# Reading the F52 face of an SMI1/KNR4 family protein

F52 is an aromatic residue in a loop of the target, and at this site it lies within reach of several binder side chains at once. Around it the target is largely polar and often acidic: E13 and E16 on one side, N54 and E56 on another, E147 and E149 near the chain's end. Farther along come S67, H105 and G106. What should a binder place against each of these?

The target is an SMI1/KNR4 family protein from an unclassified Pseudoalteromonas, and the sequence may be one domain of it.

Target sequence: MLKKIYENFWYKEEDEKLLGASVQSLQSFEEKTGIKLPVEFKHLYTLSDGGFVNLELNCDSEIAQTSVPAFSALSELNLSHYDSNTGFDYEAAGIPEGLIILGSHGHDFYALDYRGGKSDPKVVYGDGEDRVDVIANSFLEFILCLEQE

The binder is a minibinder of 80 residues.

Starting design: LSHEEQLEALLQRILKELDAYRYDLQHMSNELAAKFMRHMIHMTDRPIDAVKDPDKKALYLWMKAEVIRIYEEVMAEKAQ

Folding the sequences together gives this model.
């Protein structure tokens, strides 16, 4: 099951070769942020350093009716808090500290939620205002909820 | 749900997806925007091919046309 998900996760155009993030860059990200990325997340990023998602979220509540079109490149990911590299004001955007925002869908966002600890994050979905809802209890659960066929 | 209620729910989902797509196109590079448009067509072609209900298929065909039209509109705006 995971092998098929990994093979089909990233949108790939004909003859396109996807460029993955290095294991070293993933390790450096973990060292910089102080968190441990899910092993499945790291594996996906070794296949492609972000990109458009070829699978649809299809197994959740009213919030899961929302598409997850893309994940940002590793260099664009940050733990939400004061981050001079992005210049982004997370507090003004209604984003609590301790999230790694994976990507957006219009004004909405989806993220890894490290507010509960340094490892084993939940996956959350936010409306950029006052709602941040859990859509999966782990990254593995999240990718298993994506449409397989 | 009744057939009409199913169609209305699908239409509202499509409108939400198109609004998000338009917003995202406005905030990405032209190269990435072109790939995103092709990605959206790919994801829309799947239900066009699989759905047997002609009314739902027509909505997905309309969505596909809107994906292209919105892309062209946004790219024209960015070129000004």

Structures and effects alike are computed, the effects from interface scores; none of them was measured in an experiment.

In the starting model, the binder's helix 1 runs past target S67, H105 and G106, while its helix 2 covers Y11, F52 and N54. Each candidate below changes one or two binder residues in the best design so far.

## F36→M

F36, on the binder's helix 2, lies against target F52 and P69. What happens if this aromatic ring becomes the flexible, unbranched side chain of methionine?

The change is predicted to strengthen binding, by a plain margin, so M36 is carried forward. M36 still rests on target F52 but no longer touches P69. Methionine keeps the contact nonpolar, which probably suits F52, though the contacts alone don't explain the gain.

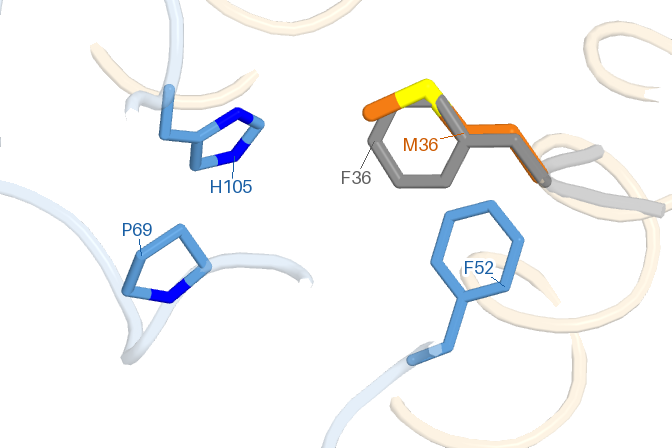
Close-up of F36→M, with the old side chain in gray, the new one in orange and target residues F52, P69 and H105 in blue. Dashes in these pictures mark polar contacts in a single prediction; the discussion ignores those that don't recur across predictions.

## E17→K and R46→Q

On helix 1, E17 hydrogen-bonds to target S67, both backbone and side chain, and to H105. On helix 2, R46 hydrogen-bonds to the backbone of target N54 and lies against E149. How does the complex respond when E17 becomes lysine and R46 becomes glutamine?

Together the changes are predicted to destabilize the complex severely, and the best design so far stays as it was. K17 has only marginal contact with target E56, S67 and H105, and Q46 has no steady partner. The likely cause is the loss of polar links at both places, but the pair can't be separated.

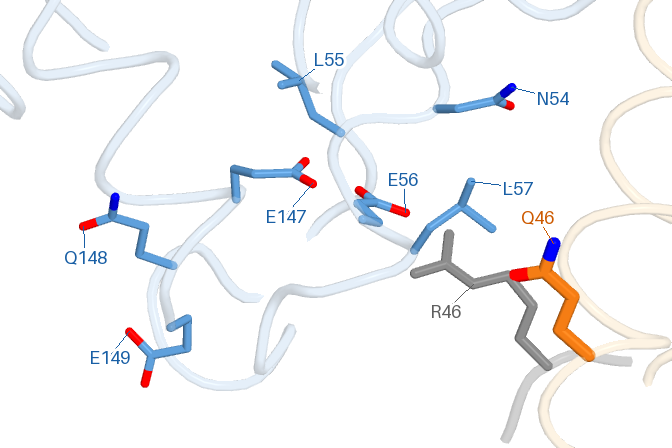
Close-up of R46→Q beside target residues N54, E56 and E149.

## A20→L and K35→E

A20, on helix 1, sits against target H105. K35, on helix 2, touches target Y11, E13 and F52 and forms a salt bridge with E16. What follows from a larger A20→L and a charge-reversed K35→E?

A large loss: this candidate is predicted to weaken binding greatly and is set aside. The model gives no reliable placement for either new side chain. A negative E35 near target E13 and E16 would probably be repelled, but L20 may share the blame.

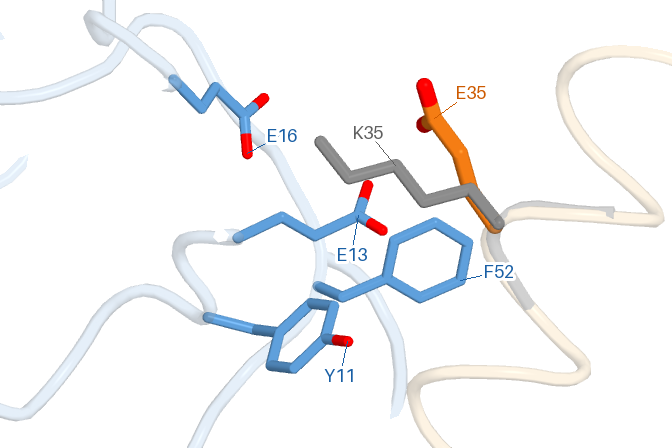
Close-up of K35→E, laid onto the earlier design's pose, with target residues Y11, E13, E16 and F52.

## K35→R and H42→F

K35 has the contacts just described. H42, farther along helix 2, lies against target Y11 and hydrogen-bonds to N54. Can arginine replace K35 while phenylalanine replaces H42?

Binding is predicted to stay about the same, and neither change is kept. R35 holds salt bridges with target E13 and E16, still covers Y11 and F52, and adds a hydrogen bond to the backbone of Y11. F42 lies against Y11 and N54 without the hydrogen bond. Keeping the positive charge at position 35 probably helps preserve the fit.

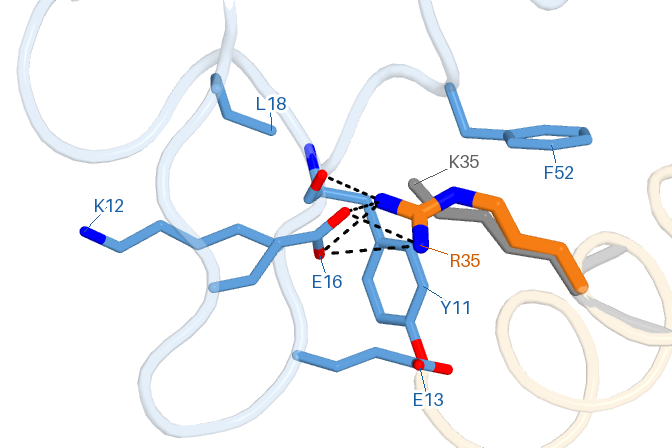
Close-up of K35→R near target residues Y11, E13, E16 and F52.

## L32→M

L32, on helix 2, rests on target F52. Does it matter which nonpolar side chain does this job?

Hardly: the complex is predicted to be neither stabilized nor destabilized to any clear degree, and L32 stays. M32 rests on the same F52, while the binder's K16 loses a hydrogen bond to target Q65. One nonpolar contact has replaced another, which fits the flat result.

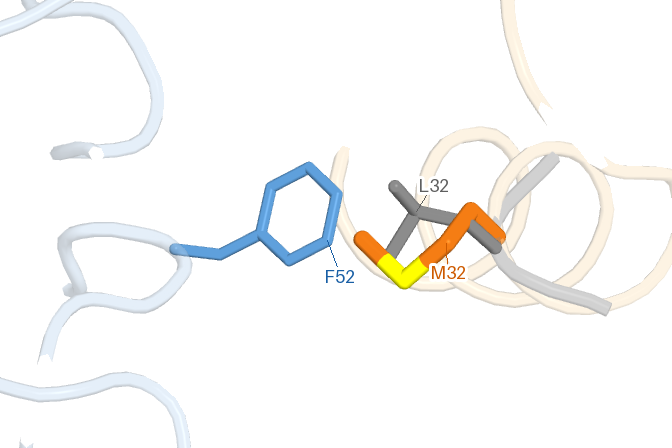
Close-up of L32→M against target residue F52.

## D24→E and H39→A

D24, on helix 1, hydrogen-bonds to target H105 and to the backbone of G106. H39, on helix 2, lies against Y11 and F52 and hydrogen-bonds to the backbone of V53. Suppose D24 gains length as glutamate and H39 is cut back to alanine?

The pair is predicted to weaken binding by a large margin, and the best design so far is unchanged. The binder shifts on the target. E24 now hydrogen-bonds to S104 and to the backbone of H105 and G106, while A39 touches Y11 and V68, with F52 and the V53 link gone. Alanine's small, nonpolar side chain can't replace what histidine offered, a probable part of the loss; the share due to E24 is unknown.

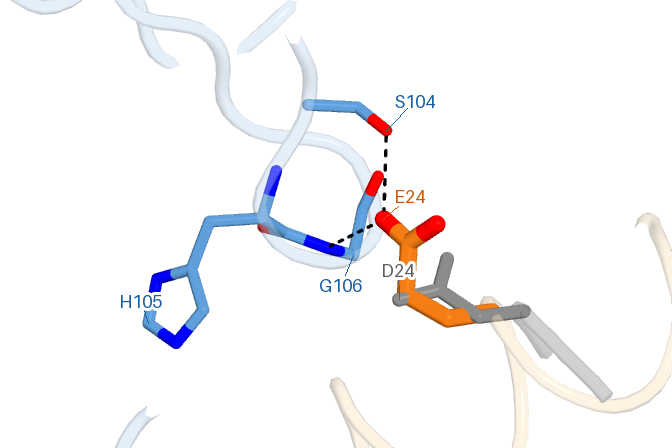
Close-up of D24→E with target residues S104, H105 and G106.

## L32→R and A50→R

L32 again rests on target F52. A50, near the end of helix 2, has no steady target contact. What do two arginines do here?

This candidate is predicted to stabilize the complex, again by a plain margin, and both arginines are carried forward. R32 keeps the contact with F52, and R50 now lies against target E149. Opposite charges at R50 and E149 offer a plausible reason, though the gain can't be assigned to either change alone.

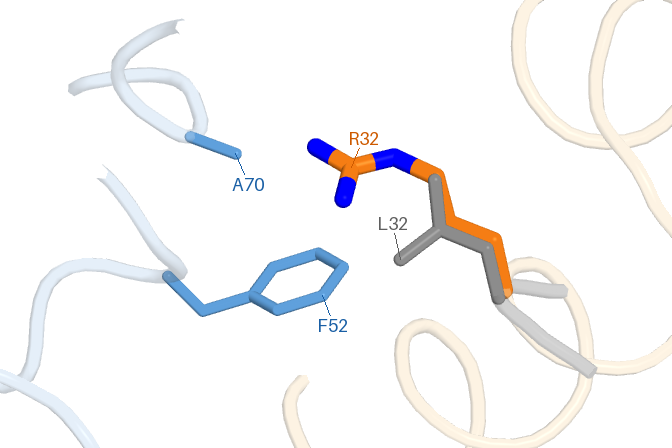
Close-up of L32→R with target residues F52 and A70.

## D24→Y and R38→L

D24 hydrogen-bonds to target H105 and the backbone of G106, and R38, on helix 2, forms a salt bridge with target E13. Can an aromatic ring and a nonpolar chain take their places?

The prediction is a much weaker complex, so D24 and R38 remain. Neither Y24 nor L38 has a position that can be trusted. Both changes remove a charge, and L38 can't pair with E13; that may contribute, but the effects aren't separable.

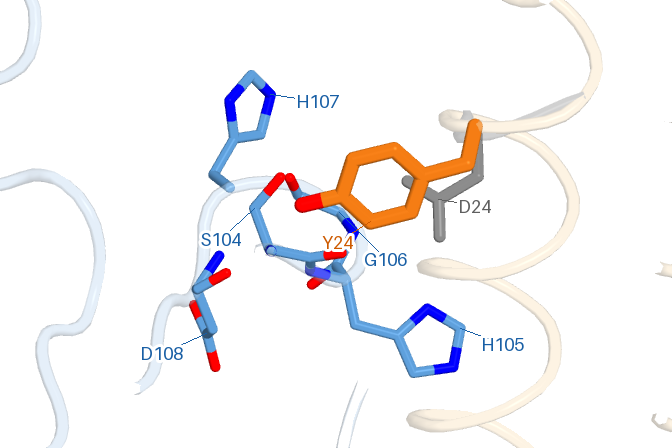
Close-up of D24→Y, laid onto the earlier design's pose, with target residues S104, H105 and G106.

## M28→I and K35→R

M28 sits in the loop between the binder's first two helices, without steady target contact. K35 still touches target Y11, E13 and F52 and pairs with E16. Would isoleucine at 28 and arginine at 35 alter the balance?

No appreciable change in binding is predicted, and the best design so far stands. I28 also touches nothing on the target, while R35 pairs with both E13 and E16 and keeps Y11 and F52. The shared positive charge of lysine and arginine likely explains why this spot accepts either.

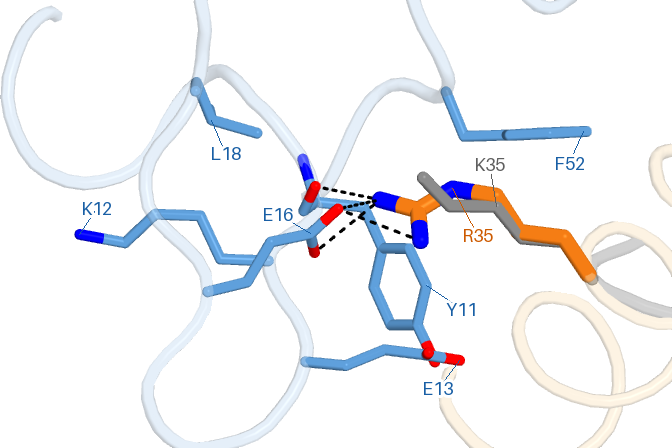
Close-up of K35→R with target residues Y11, E13, E16 and F52.

## R22→K

R22, on helix 1, has no steady contact with the target. What should a swap to lysine do?

Very little, it seems: the complex is predicted to be about as stable as before, and R22 is retained. K22 makes no steady target contact either. With the charge kept and no partner to lose, a flat result is unsurprising.

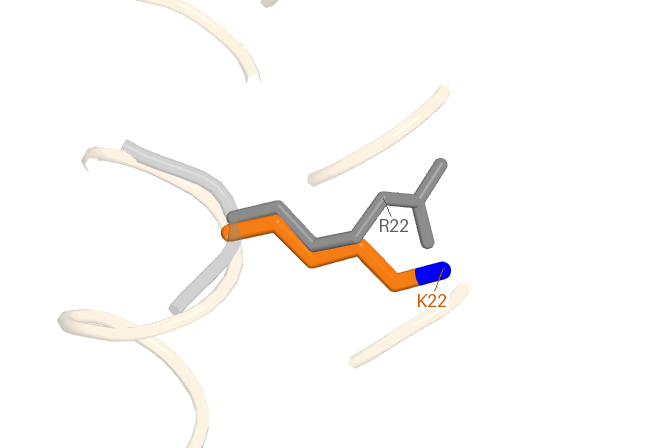
Close-up of R22→K, where no target residue is near enough to be drawn.

## Y21→S and M43→I

Y21, on helix 1, has only slight contact with target H105. M43, on helix 2, rests on target N54, L55 and E56. What if Y21 shrinks to serine and M43 becomes the branched isoleucine?

Binding is predicted to weaken greatly, and neither change is adopted. The model can't place the new side chains dependably. Isoleucine is nonpolar like methionine, so the contacts leave this loss unexplained.

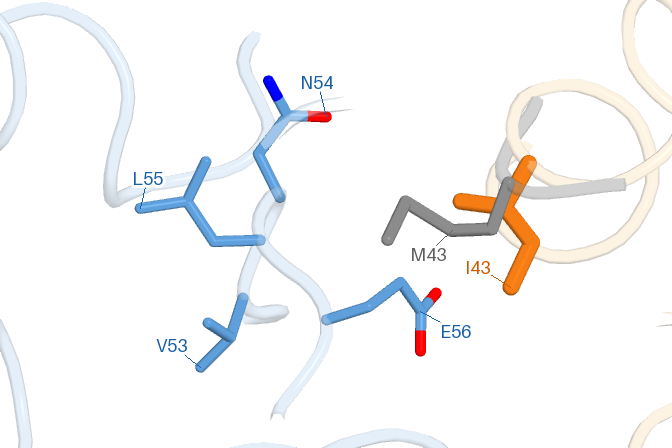
Close-up of M43→I with target residues V53, N54, L55 and E56.

## M36→F and M43→W

M36 rests on target F52, and M43 on N54, L55 and E56. How do two aromatic side chains fare in their place, one of them restoring the starting residue at 36?

They are predicted to destabilize the complex by a wide margin, and both methionines stay. No trustworthy position emerges for F36 or W43. Tryptophan's bulk may be hard to fit at 43, but the pair doesn't isolate it.

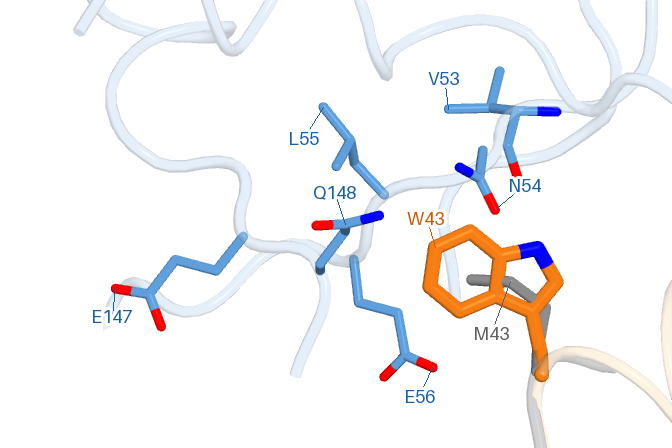
Close-up of M43→W, laid onto the earlier design's pose, with target residues N54, L55 and E56.

## R13→Y and R50→V

R13, on helix 1, hydrogen-bonds to the backbone of target A64, and R50 lies against target E149. Can the binder do without these two positive charges?

The computed answer is a much weaker complex, and both arginines remain. The binder shifts, leaving Y13 and V50 without steady target contact. Valine can't offer E149 an opposite charge, which probably matters, although R13→Y may account for part or all of the loss.

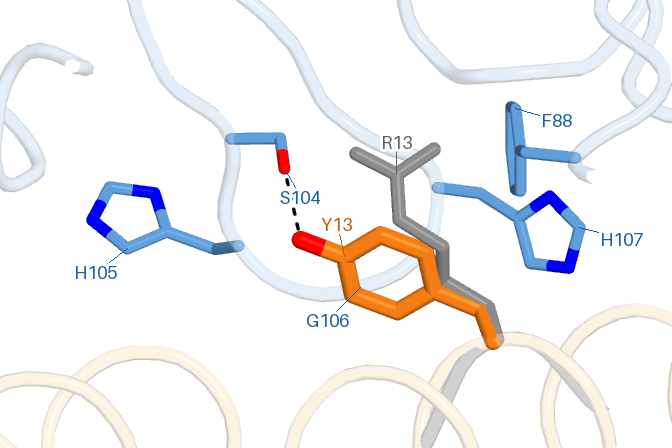
Close-up of R13→Y, with the old binder laid onto the new pose, near target residues F88, H105 and H107.

## K16→F and R38→V

K16, on helix 1, touches target Q65 and T66 and forms a salt bridge with D108. R38 pairs with target E13. What becomes of the complex if both turn nonpolar?

It is predicted to be strongly destabilized, and the best design so far keeps K16 and R38. Neither F16 nor V38 can be placed with confidence. Both replacements lack the charge needed to pair with an acidic target residue, a likely reason for the loss.

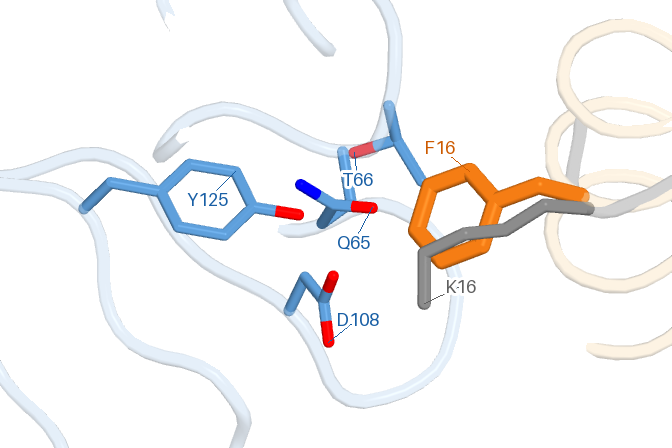
Close-up of K16→F, laid onto the earlier design's pose, with target residues Q65, T66 and D108.

## E17→Q and M43→A

E17 hydrogen-bonds to target S67 and H105, and M43 covers N54, L55 and E56. Is the uncharged glutamine enough at 17, and the small alanine at 43?

This candidate is predicted to bind far more weakly, and it is not carried forward. Q17 touches T66 instead of S67 and H105, and A43 reaches no target residue steadily. Alanine is probably too small to fill methionine's role, but the lost links at 17 could matter as much.

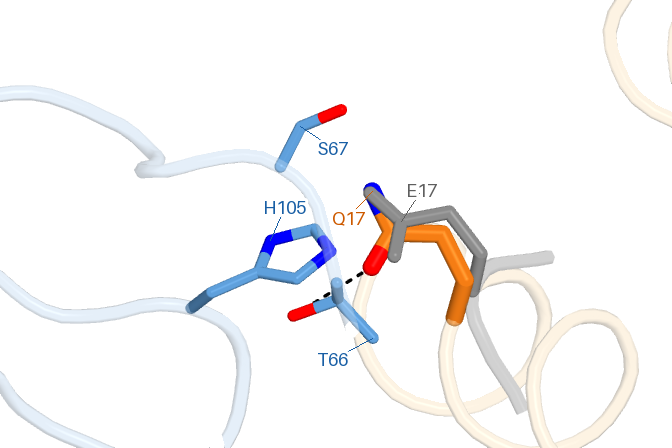
Close-up of E17→Q with target residues T66, S67 and H105.

## P47→K and D49→E

P47 and D49, both on helix 2, have no steady target contacts. Can lysine at 47 and glutamate at 49 add anything?

Together they are predicted to strengthen binding plainly, and both are carried forward. K47 forms a salt bridge with target E56. E49 still touches nothing steadily, and R46 loses its packing against N54. The new pairing of opposite charges is the likeliest reason, though D49→E was not tested apart.

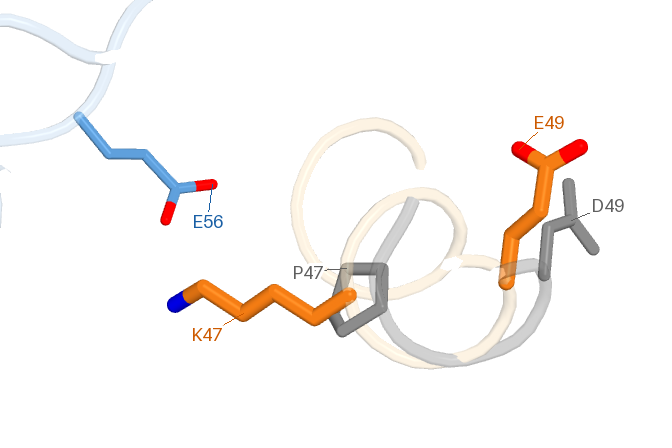
Close-up of P47→K and D49→E with target residue E56.

## K35→R and P54→K

K35 keeps its place among target Y11, E13, E16 and F52. P54, at the start of helix 3, has no steady target contact. Do arginine and lysine change the picture here?

Not noticeably: predicted binding is about the same, and K35 and P54 are kept. R35 pairs with target E13 and E16 and still covers Y11 and F52, while K54 finds no partner. Once more, a conserved positive charge at 35 is the probable reason.

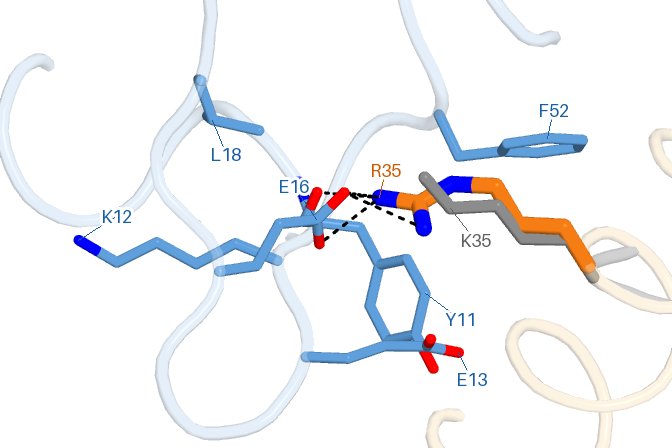
Close-up of K35→R with target residues Y11, E13, E16 and F52.

## The overall best design

The overall best design carries F36→M, L32→R, A50→R, P47→K and D49→E. It is predicted to bind far more strongly than the starting design.

Final design: LSHEEQLEALLQRILKELDAYRYDLQHMSNERAAKMMRHMIHMTDRKIERVKDPDKKALYLWMKAEVIRIYEEVMAEKAQ

In its model, R50 forms a salt bridge with target E147 and also touches E149. R46 and K47 both pair with E56.

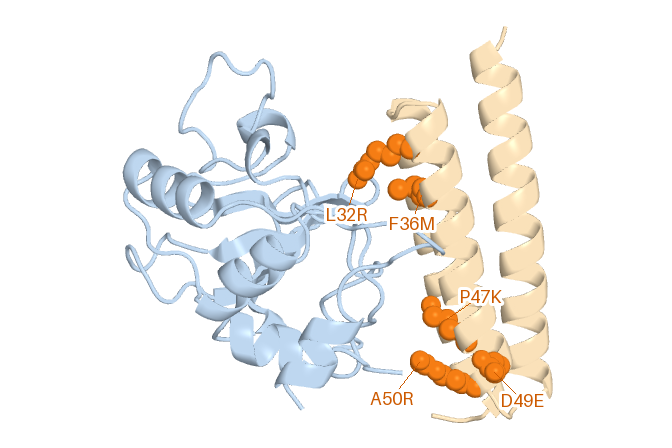
The whole final complex, with the target in pale blue, the binder in pale orange and the side chains that differ from the start as orange spheres.

## What this target wants from a binder

The predictions favor positive side chains facing the target's acidic residues. Position 35 accepts lysine or arginine near E13 and E16. R38 faces E13, K16 faces D108, and K47 and R50 face E56 and the E147/E149 pair. Removing or reversing such charges appeared only in losing candidates, always alongside a second change, so the cost of each is uncertain.

Around F52, the predictions favor methionine over phenylalanine at 36, the clearest single-change lesson. Position 32 is more open: leucine and methionine are about equal, and arginine came in with a gain shared with R50. H39 also serves F52 and is best kept, since its one replacement, alanine, was in a losing pair.

At 43, methionine is the safe choice over N54, L55 and E56: isoleucine, tryptophan and alanine all appeared in strongly losing pairs. Position 42 seems more tolerant, as phenylalanine did no visible harm when paired with K35→R.

On helix 1, the predictions favor keeping E17 for S67 and H105, and D24 for H105 and G106. Even the close relatives, glutamine at 17 and glutamate at 24, came with large losses, though never alone. R13 at A64 and R46 at N54 deserve the same caution.

Avoid negative charge beside E13 and E16, and avoid trading polar partners for nonpolar bulk. Changes at positions without target contact, such as 22, 28 and 54, are expected to matter little, unless, as at 47, the new side chain can reach a partner.